The target is a PEP-utilising enzyme mobile domain-containing protein from the Parcubacteria group, possibly a single domain of it, and the binder is a 65-residue minibinder.

Target sequence: MIISGKVKIIRRQSDYYDITEEVIIVAKRTTPDIVVVMDKVLAIVTEVNSKLHHAAIISREYNKPLVMGVENATRKYKDGDIIFINIDKKIIC

Starting binder sequence: SAEEVLEEMVRLLRENGIEVTFARAEEDEDGTAEFLFIMPAKDPELARRVIRDFDREVERRAAAQ

This is the structural model for those sequences.
């Protein structure tokens, strides 16, 4: 699975309302307000790494790709960056 | 190991001039692993080609065991 898109950094609730086009959300953690803009979300990238966290629940419900545990993601990327995410499952040997 | 496969793929991507800003492998119980790469989208078609060629080689090695 391959996703390419423009990064939107979410640091606070008001940042969601800046979204006017499809984006990859990059945040430390998600909050419930993400559902208001979910139709524009290509993928979600979080710094937190917990399957019980809000992001894991909503990504499954809305069928959106989720990448958790990306340390320093909100410092590593910036608004407007174009990134390419590749997710594959393979047999290892 | 999944980590050795991850390191090999990252090396191949870098050898082809592709920056990898995040990479992770997570092993499952059934002898499979999930591989994740995040890269700048400077040359997405080259990245796709490198990944595809590596995937074919991994499949070839698995079939030969």
């Amino acid at each position: 699975m391959i996703i390419s898109g423009k990064v939107k950094i979410i640091r606070r609730q008001s940042d969601y309302y800046d979204i006017t086009e499809e984006v990859i959300i990059v945040a430390k953690r998600t909050t419930p307000d993400i559902v208001v803009v979910m139709d524009k979300v290509l993928a979600i990238v979080t710094e937190v790494n917990s399957k019980l966290h809000h992001a894991a629940i909503i990504s499954r419900e809305y069928n959106k790709p989720l990448v958790m545990g990306v340390e320093n993601a909100t410092r590593k990327y910036k608004d407007g960056d174009i990134i390419f995410i590749n997710i594959d499952k393979k047999i290892i040997c | 190991s999944a980590e050795e496969v991850l390191e090999e793929m990252v090396r191949l991507l870098r050898e082809n001039g592709i920056e990898v800003t995040f990479a992770r492998a997570e092993e499952d119980e059934d002898g499979t692993a999930e591989f994740l790469f995040i890269m700048p989208a400077k040359d997405p078609e080259l990245a796709r080609r490198v990944i595809r060629d590596f995937d074919r080689e991994v499949e070839r090695r698995a079939a030969a065991q």

The site centres on a target strand running through I82 to K90 and on to I92. The binder's second strand pairs with it through backbone hydrogen bonds. Its first strand reaches target M68, V70, K76 and Y77, while its second helix lies over target F84, N86, D88 and K90. All structures and outcomes here are computed predictions, and none comes from an assay.

## Mutant 1: F37L

The predicted verdict on F37L is a gain. Binder F37, in the second strand, hydrogen-bonds to the backbone of target N86 and rests against that residue. Leucine keeps the backbone bond but gives up the packing, and binder R24 gains a hydrogen bond to the backbone of target G69. A smaller side chain may let the binder settle differently, though the local contacts do not explain the gain. F37L is carried forward.

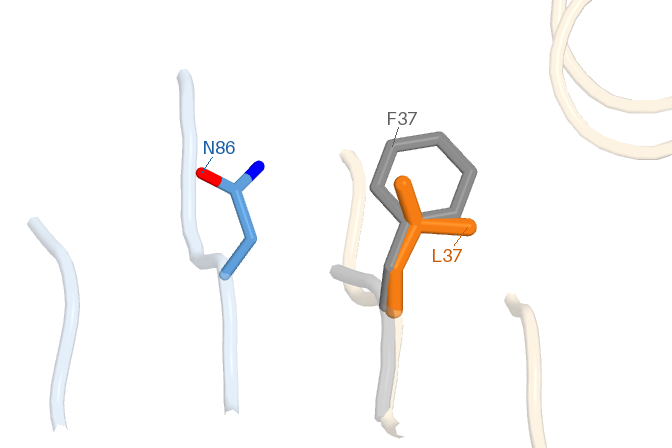
F37L beside target N86, with the old side chain gray, the new one orange and the target blue. In every panel, a dashed line is a polar contact in that particular model; the text follows the consensus of the predictions, so the two can differ.

## Mutant 2: D28E

Judged against the best design so far, the D28E mutant's predicted hold is neither firmer nor looser. Binder D28, in the first strand, forms a salt bridge with target K89, whereas the longer glutamate only grazes it. That bridge therefore seems to contribute little. D28 stays.

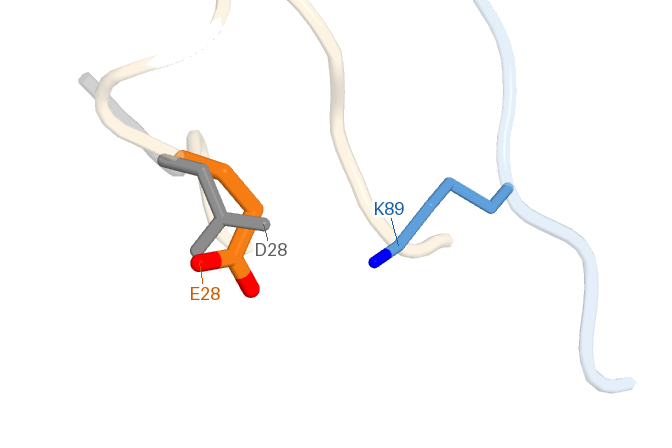
D28E beside target K89.

## Mutant 3: D55W

With D55W, the binder is predicted to bind more strongly than the best design so far. Binder D55, in the second helix, forms a salt bridge with target K90 but also sits near the negative charge of target D88. Tryptophan lies against both and donates a hydrogen bond to D88, plausibly replacing repulsion with a broad, favorable contact.

Elsewhere, binder E59 takes over the bridge to K90, and binder F22 and L37 pick up target V67 and N86, respectively. The R24 bond to target G69 disappears, as do the contacts of binder D28 and T32 with target K89. D55W is kept.

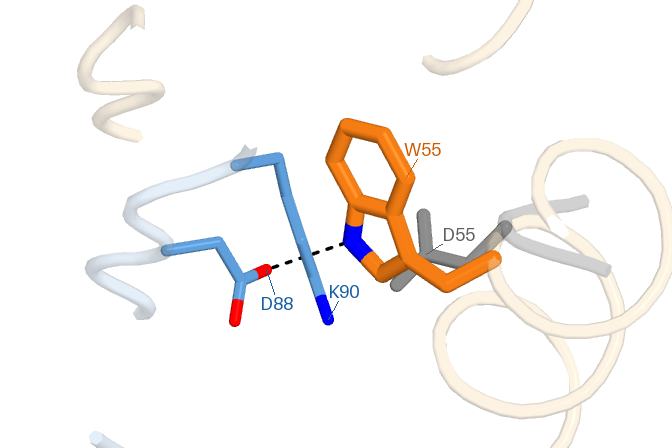
D55W with target D88 and K90.

## Mutant 4: L36F/W55E

Here L36F/W55E is examined, and predicted binding is diminished. In the binder's second strand, L36 touches target I87, and phenylalanine reaches V67 as well. Glutamate at 55 bridges to target K90, but loses the hydrogen bond to D88 and puts a like charge beside it again. That repulsion is the likelier culprit, although this pair alone cannot separate the two effects. Neither substitution is adopted.

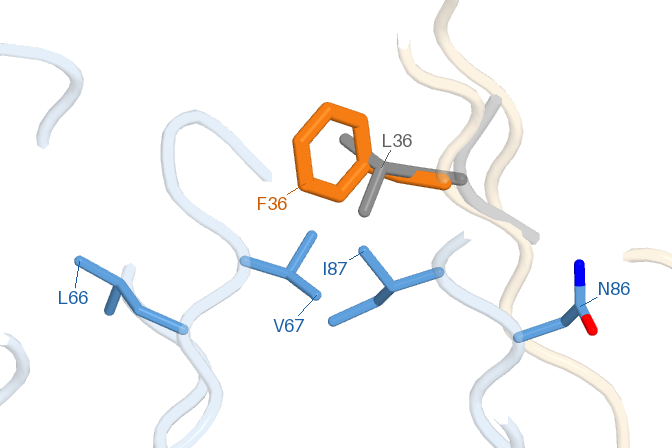
L36F among target L66, V67, N86 and I87.

## Mutant 5: T32V

T32V is expected to leave the binder about as able to bind as before. Binder T32, early in the second strand, leans on target I91. Valine has a similar branched shape without the hydroxyl, and only brushes target K89, K90 and I91. Both residues suit a strand, which may matter more here than the side-chain contact. T32 remains.

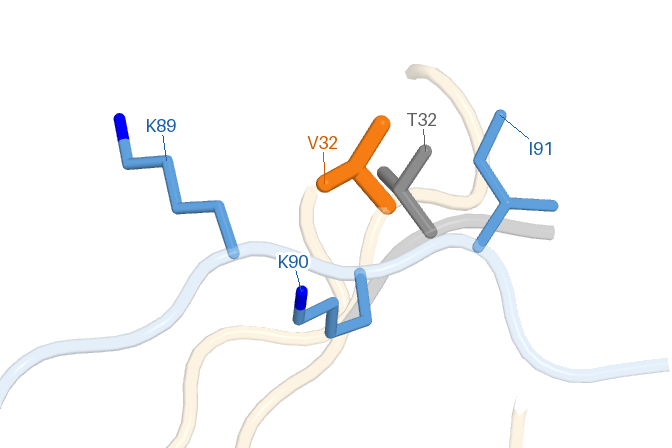
T32V near target K89, K90 and I91.

## Mutant 6: E27M

For E27M, the computed verdict is neutral. Binder E27, in the first strand, touches target I92 in the starting design but has no consistent partner in the best design so far. Methionine finds none either, so its hydrophobic side chain apparently has nothing on the target to cover. The substitution is set aside.

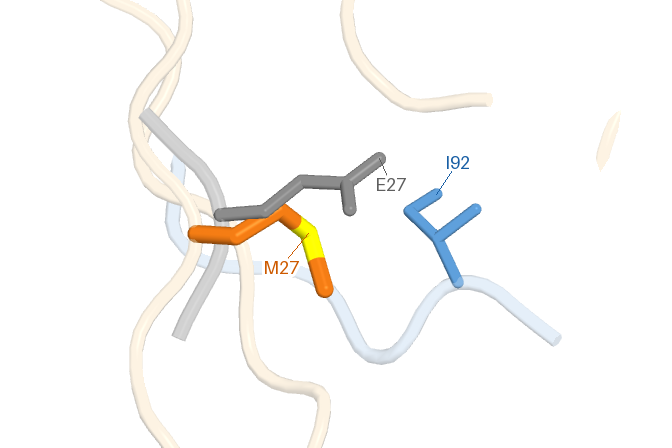
E27M with target I92.

## Mutant 7: G31A

Compared with the best design so far, the G31A mutant's predicted hold is far looser. Binder G31 sits at the start of the second strand and shares a backbone hydrogen bond with target I92. With alanine, the binder cannot be placed reliably on the target, so there are no new contacts to interpret. Glycine fits tight spaces and adopts backbone angles that other residues resist, and either property could be needed here. G31 is retained.

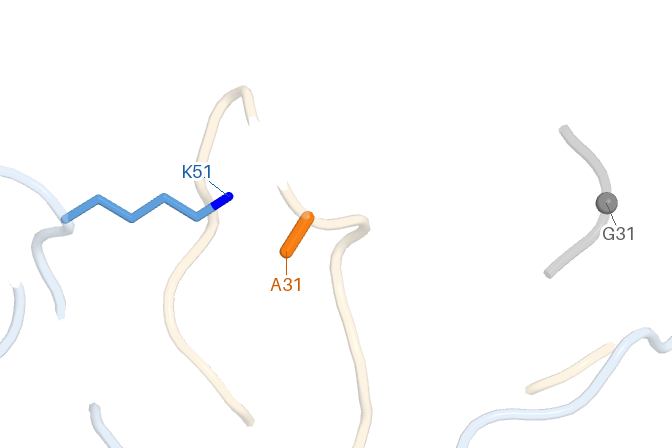
G31A laid onto the earlier design's pose, with target K51.

## Mutant 8: E59R

The E59R binder is computed to bind about as strongly as the best design so far. Binder E59, in the second helix, pairs with the positive charge of target K90, while arginine makes no lasting target contact. Even a charge reversal costs little, perhaps because a surface salt bridge competes with water and yields only a small net benefit. E59 stays.

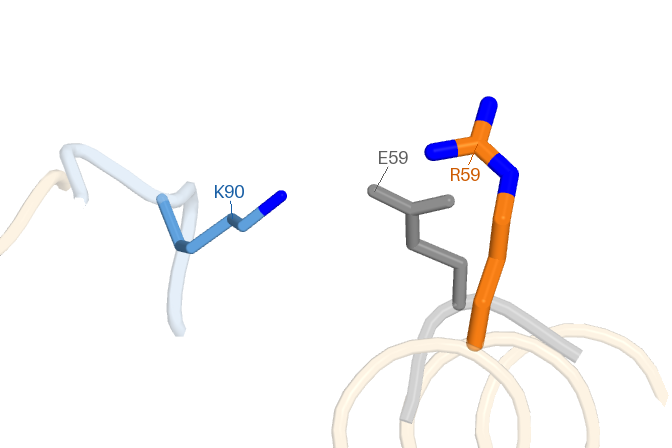
E59R beside target K90.

## Mutant 9: W55E

When W55E is examined alone, predicted binding is greatly diminished. Binder E55 bridges to target K90, but the tryptophan's packing and hydrogen bond with target D88 give way to neighbouring negative charges. Binder F22, L37 and E59 lose the contacts they gained with D55W, and a restored bridge from binder D28 to target K89 does not compensate.

Both acidic residues thus fare worse than tryptophan here, consistent with repulsion from D88. The milder loss in mutant 4 also suggests that L36F cushions the damage. W55 is retained.

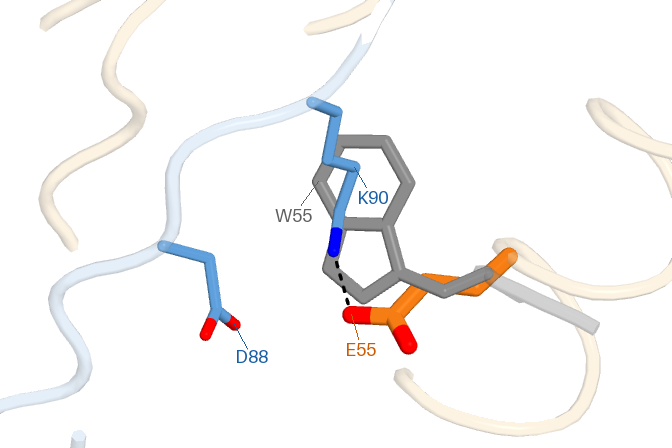
W55E with target D88 and K90.

## Mutant 10: F22N/T32N

F22N/T32N is modelled as leaving the binder roughly as able to bind the target. Binder F22, in the first strand, covers target V67 and V70. Asparagine keeps V70, lets go of V67 and hydrogen-bonds to target Y77. At binder position 32, packing against target I91 fades to a light touch on K90 and I91. New polar contacts, including one from binder R24 to target G69, may offset the lost packing. The pair is not carried forward.

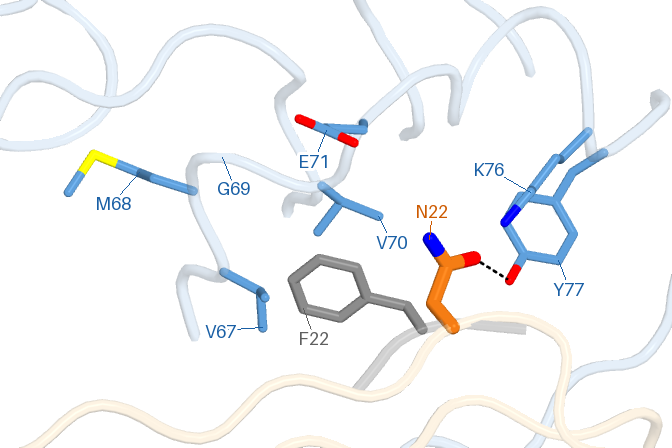
F22N among target residues including V67, V70, K76 and Y77.

## Mutant 11: E34L

The predicted verdict on E34L is neutral. Binder E34, in the second strand, lies against target I87, and leucine adds contact with K89. Farther along, target F84 gains binder A41 and P44 as partners while losing A47 and R48. The interface seems to be rearranged without being improved, so E34 stays.

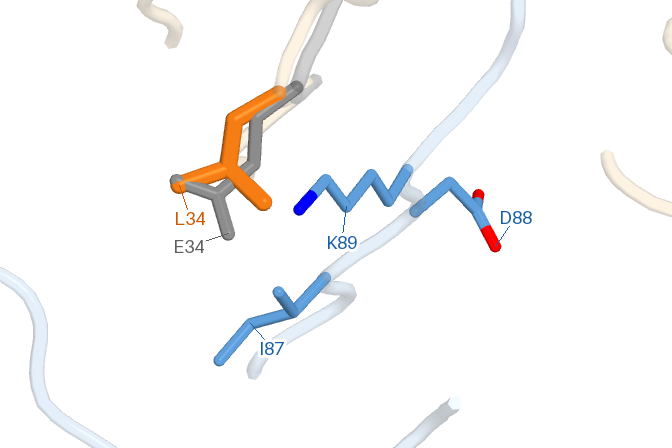
E34L alongside target I87, D88 and K89.

## Mutant 12: S1Q/V58Y

Set against the best design so far, the S1Q/V58Y mutant's modelled hold is firmer. The binder's first residue only skims target I92, whether serine or glutamine. In the second helix, binder V58 has no regular target contact, but the longer tyrosine reaches I92. An aromatic ring against this hydrophobic side chain is a plausible source of the gain, although neither substitution is tested alone.

Binder I38 also gains target V70 and I85, and R24 regains its bond to G69, while F22 and L37 lose their packing against V67 and N86. Both substitutions are kept.

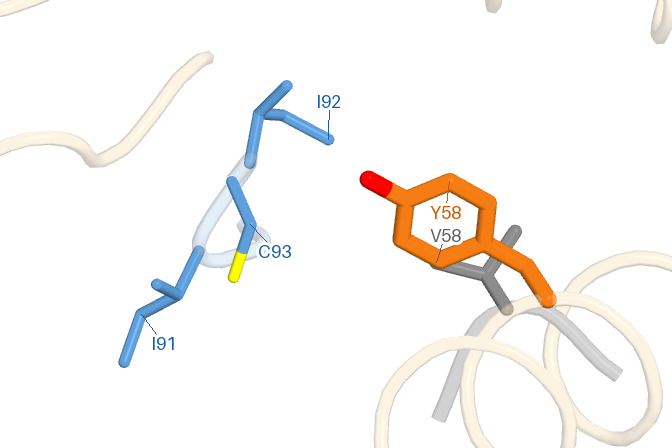
V58Y near target I91, I92 and C93.

## Mutant 13: L37Q/W55D

With L37Q/W55D, the binder is predicted to bind far more weakly than the best design so far. Beforehand, binder L37 pairs with the backbone of target N86, and W55 engages target D88 and K90. The mutant yields no trustworthy bound arrangement. Aspartate presumably revives the conflict with D88, and a polar glutamine may unsettle the pairing strand, but their shares of the loss are unknown. Both are discarded.

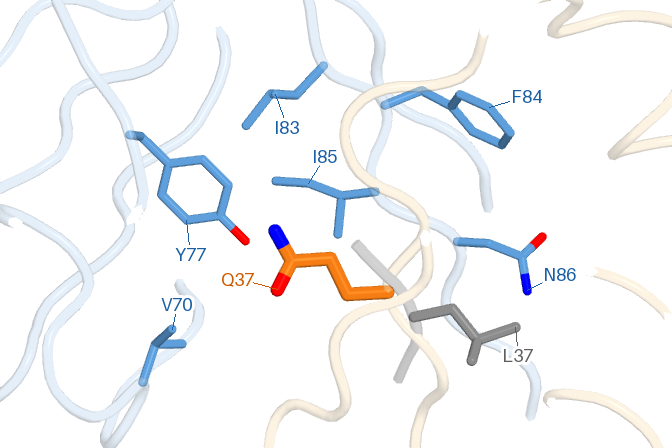
L37Q laid onto the earlier design's pose, with target residues including F84, I85 and N86.

## Mutant 14: F22L/F35R

Next comes F22L/F35R, which sharply reduces predicted binding. In the best design so far, binder F22 rests on target V70, while F35, in the second strand, bonds to the backbone of target D88 and packs against I92. The mutant's position on the target is too uncertain to read contacts from. Arginine would bring a positive charge to a hydrophobic contact near target K90, which could be costly, but losing the ring at 22 may also contribute. Both phenylalanines stay.

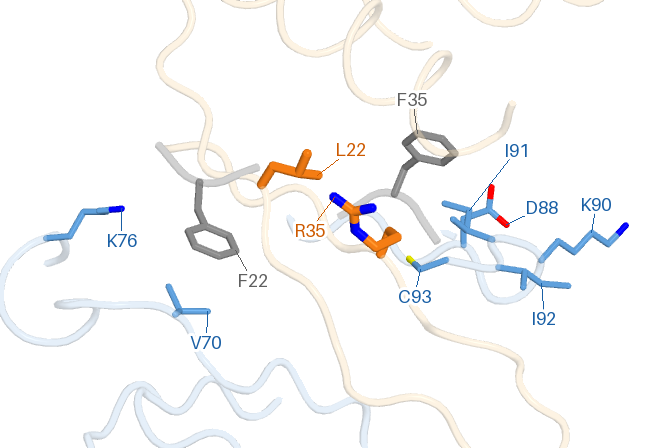
F22L/F35R with target residues including V70, D88, K90 and I92.

## Mutant 15: E29D

E29D is expected to leave the binder's ability to bind essentially unchanged. Position 29 lies in the loop between the binder's strands, and neither residue holds a target contact there. Shortening the side chain while keeping its charge probably alters little that the target encounters. E29 remains.

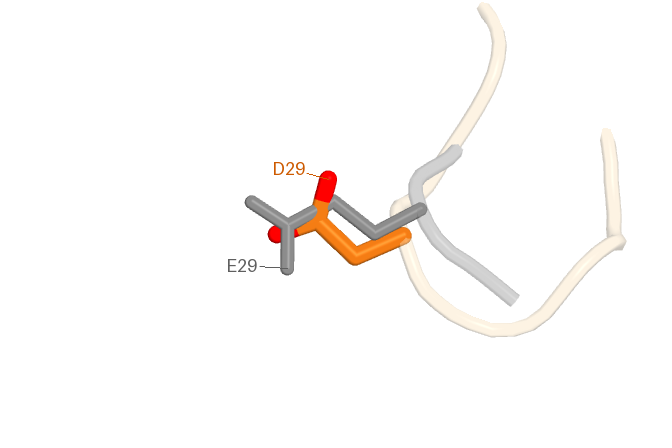
E29D, with no target residue close enough to be drawn.

## Mutant 16: L36F/P40K

For L36F/P40K, the computed verdict is a gain. Binder L36 now contacts both target V67 and I87, and phenylalanine offers the same partners a larger surface. At the far end of the second strand, binder P40 scarcely meets target I82, whereas lysine lies along target Y77, D81 and I83 and forms a salt bridge with D81. Its hydrocarbon stem and charged tip appear well matched to this mixed patch.

Binder F22 and L37 gain packing, while R24, E34 and I38 each lose a contact. P40K changes the local contacts more, but mutants 4 and 9 suggest that L36F can help too, so neither takes sole credit. Both are kept.

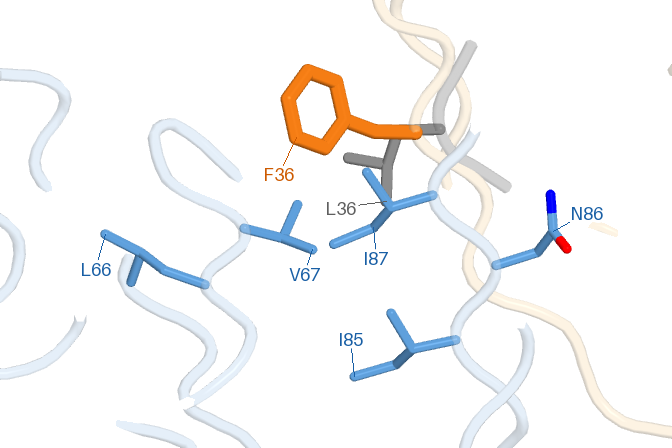
L36F among target L66, V67, I85, N86 and I87.

## The resulting design

The best design overall is S1Q/L36F/F37L/P40K/D55W/V58Y. It is predicted to bind far better than the starting design, and its interface is modelled with confidence.

Final binder sequence: QAEEVLEEMVRLLRENGIEVTFARAEEDEDGTAEFFLIMKAKDPELARRVIRDFWREYERRAAAQ

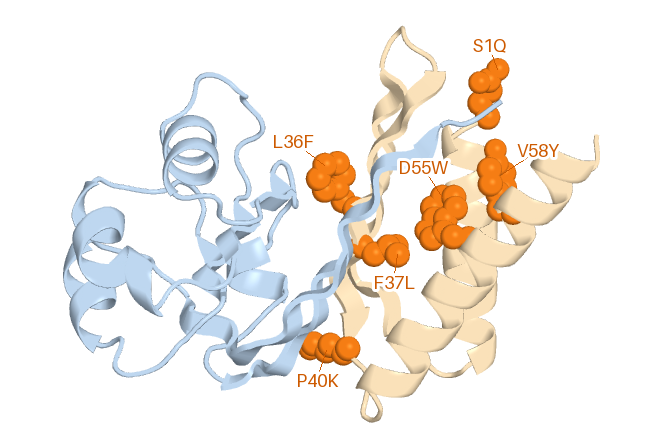
The whole final complex, with the target pale blue, the binder pale orange and the side chains that differ from the start as orange spheres.

## What this target wants from a binder

The predictions favor a strand that pairs with the target's backbone, with binder G31, A33, F35, L37 and M39 bonding to target I92, K90, D88, N86 and F84, respectively. Along it, they prefer glycine to alanine at 31 and leucine to phenylalanine at 37. Hydrophobic side chains accompany the pairing: binder F35 meets target I92, F36 meets V67 and I87, and I38 meets V45, V70, Y77 and I83.

In the binder's second helix, the clearest preference is for tryptophan at 55, which covers target D88 and K90 and hydrogen-bonds to D88. Binder Y58 against target I92 and binder K40 beside target D81 also belong to favored designs, though each arrives with another substitution.

The predictions argue against an acidic residue at binder position 55, even one that bridges to target K90, and against enlarging G31. Arginine at 35 and glutamine at 37 are suspect, on the evidence of double substitutions only. The changes tried at binder positions 27, 28, 29, 32, 34 and 59 make little difference, even where they remove a salt bridge. Predicted binding appears to depend more on preserving the paired strand and surrounding it with close packing free of charge conflict.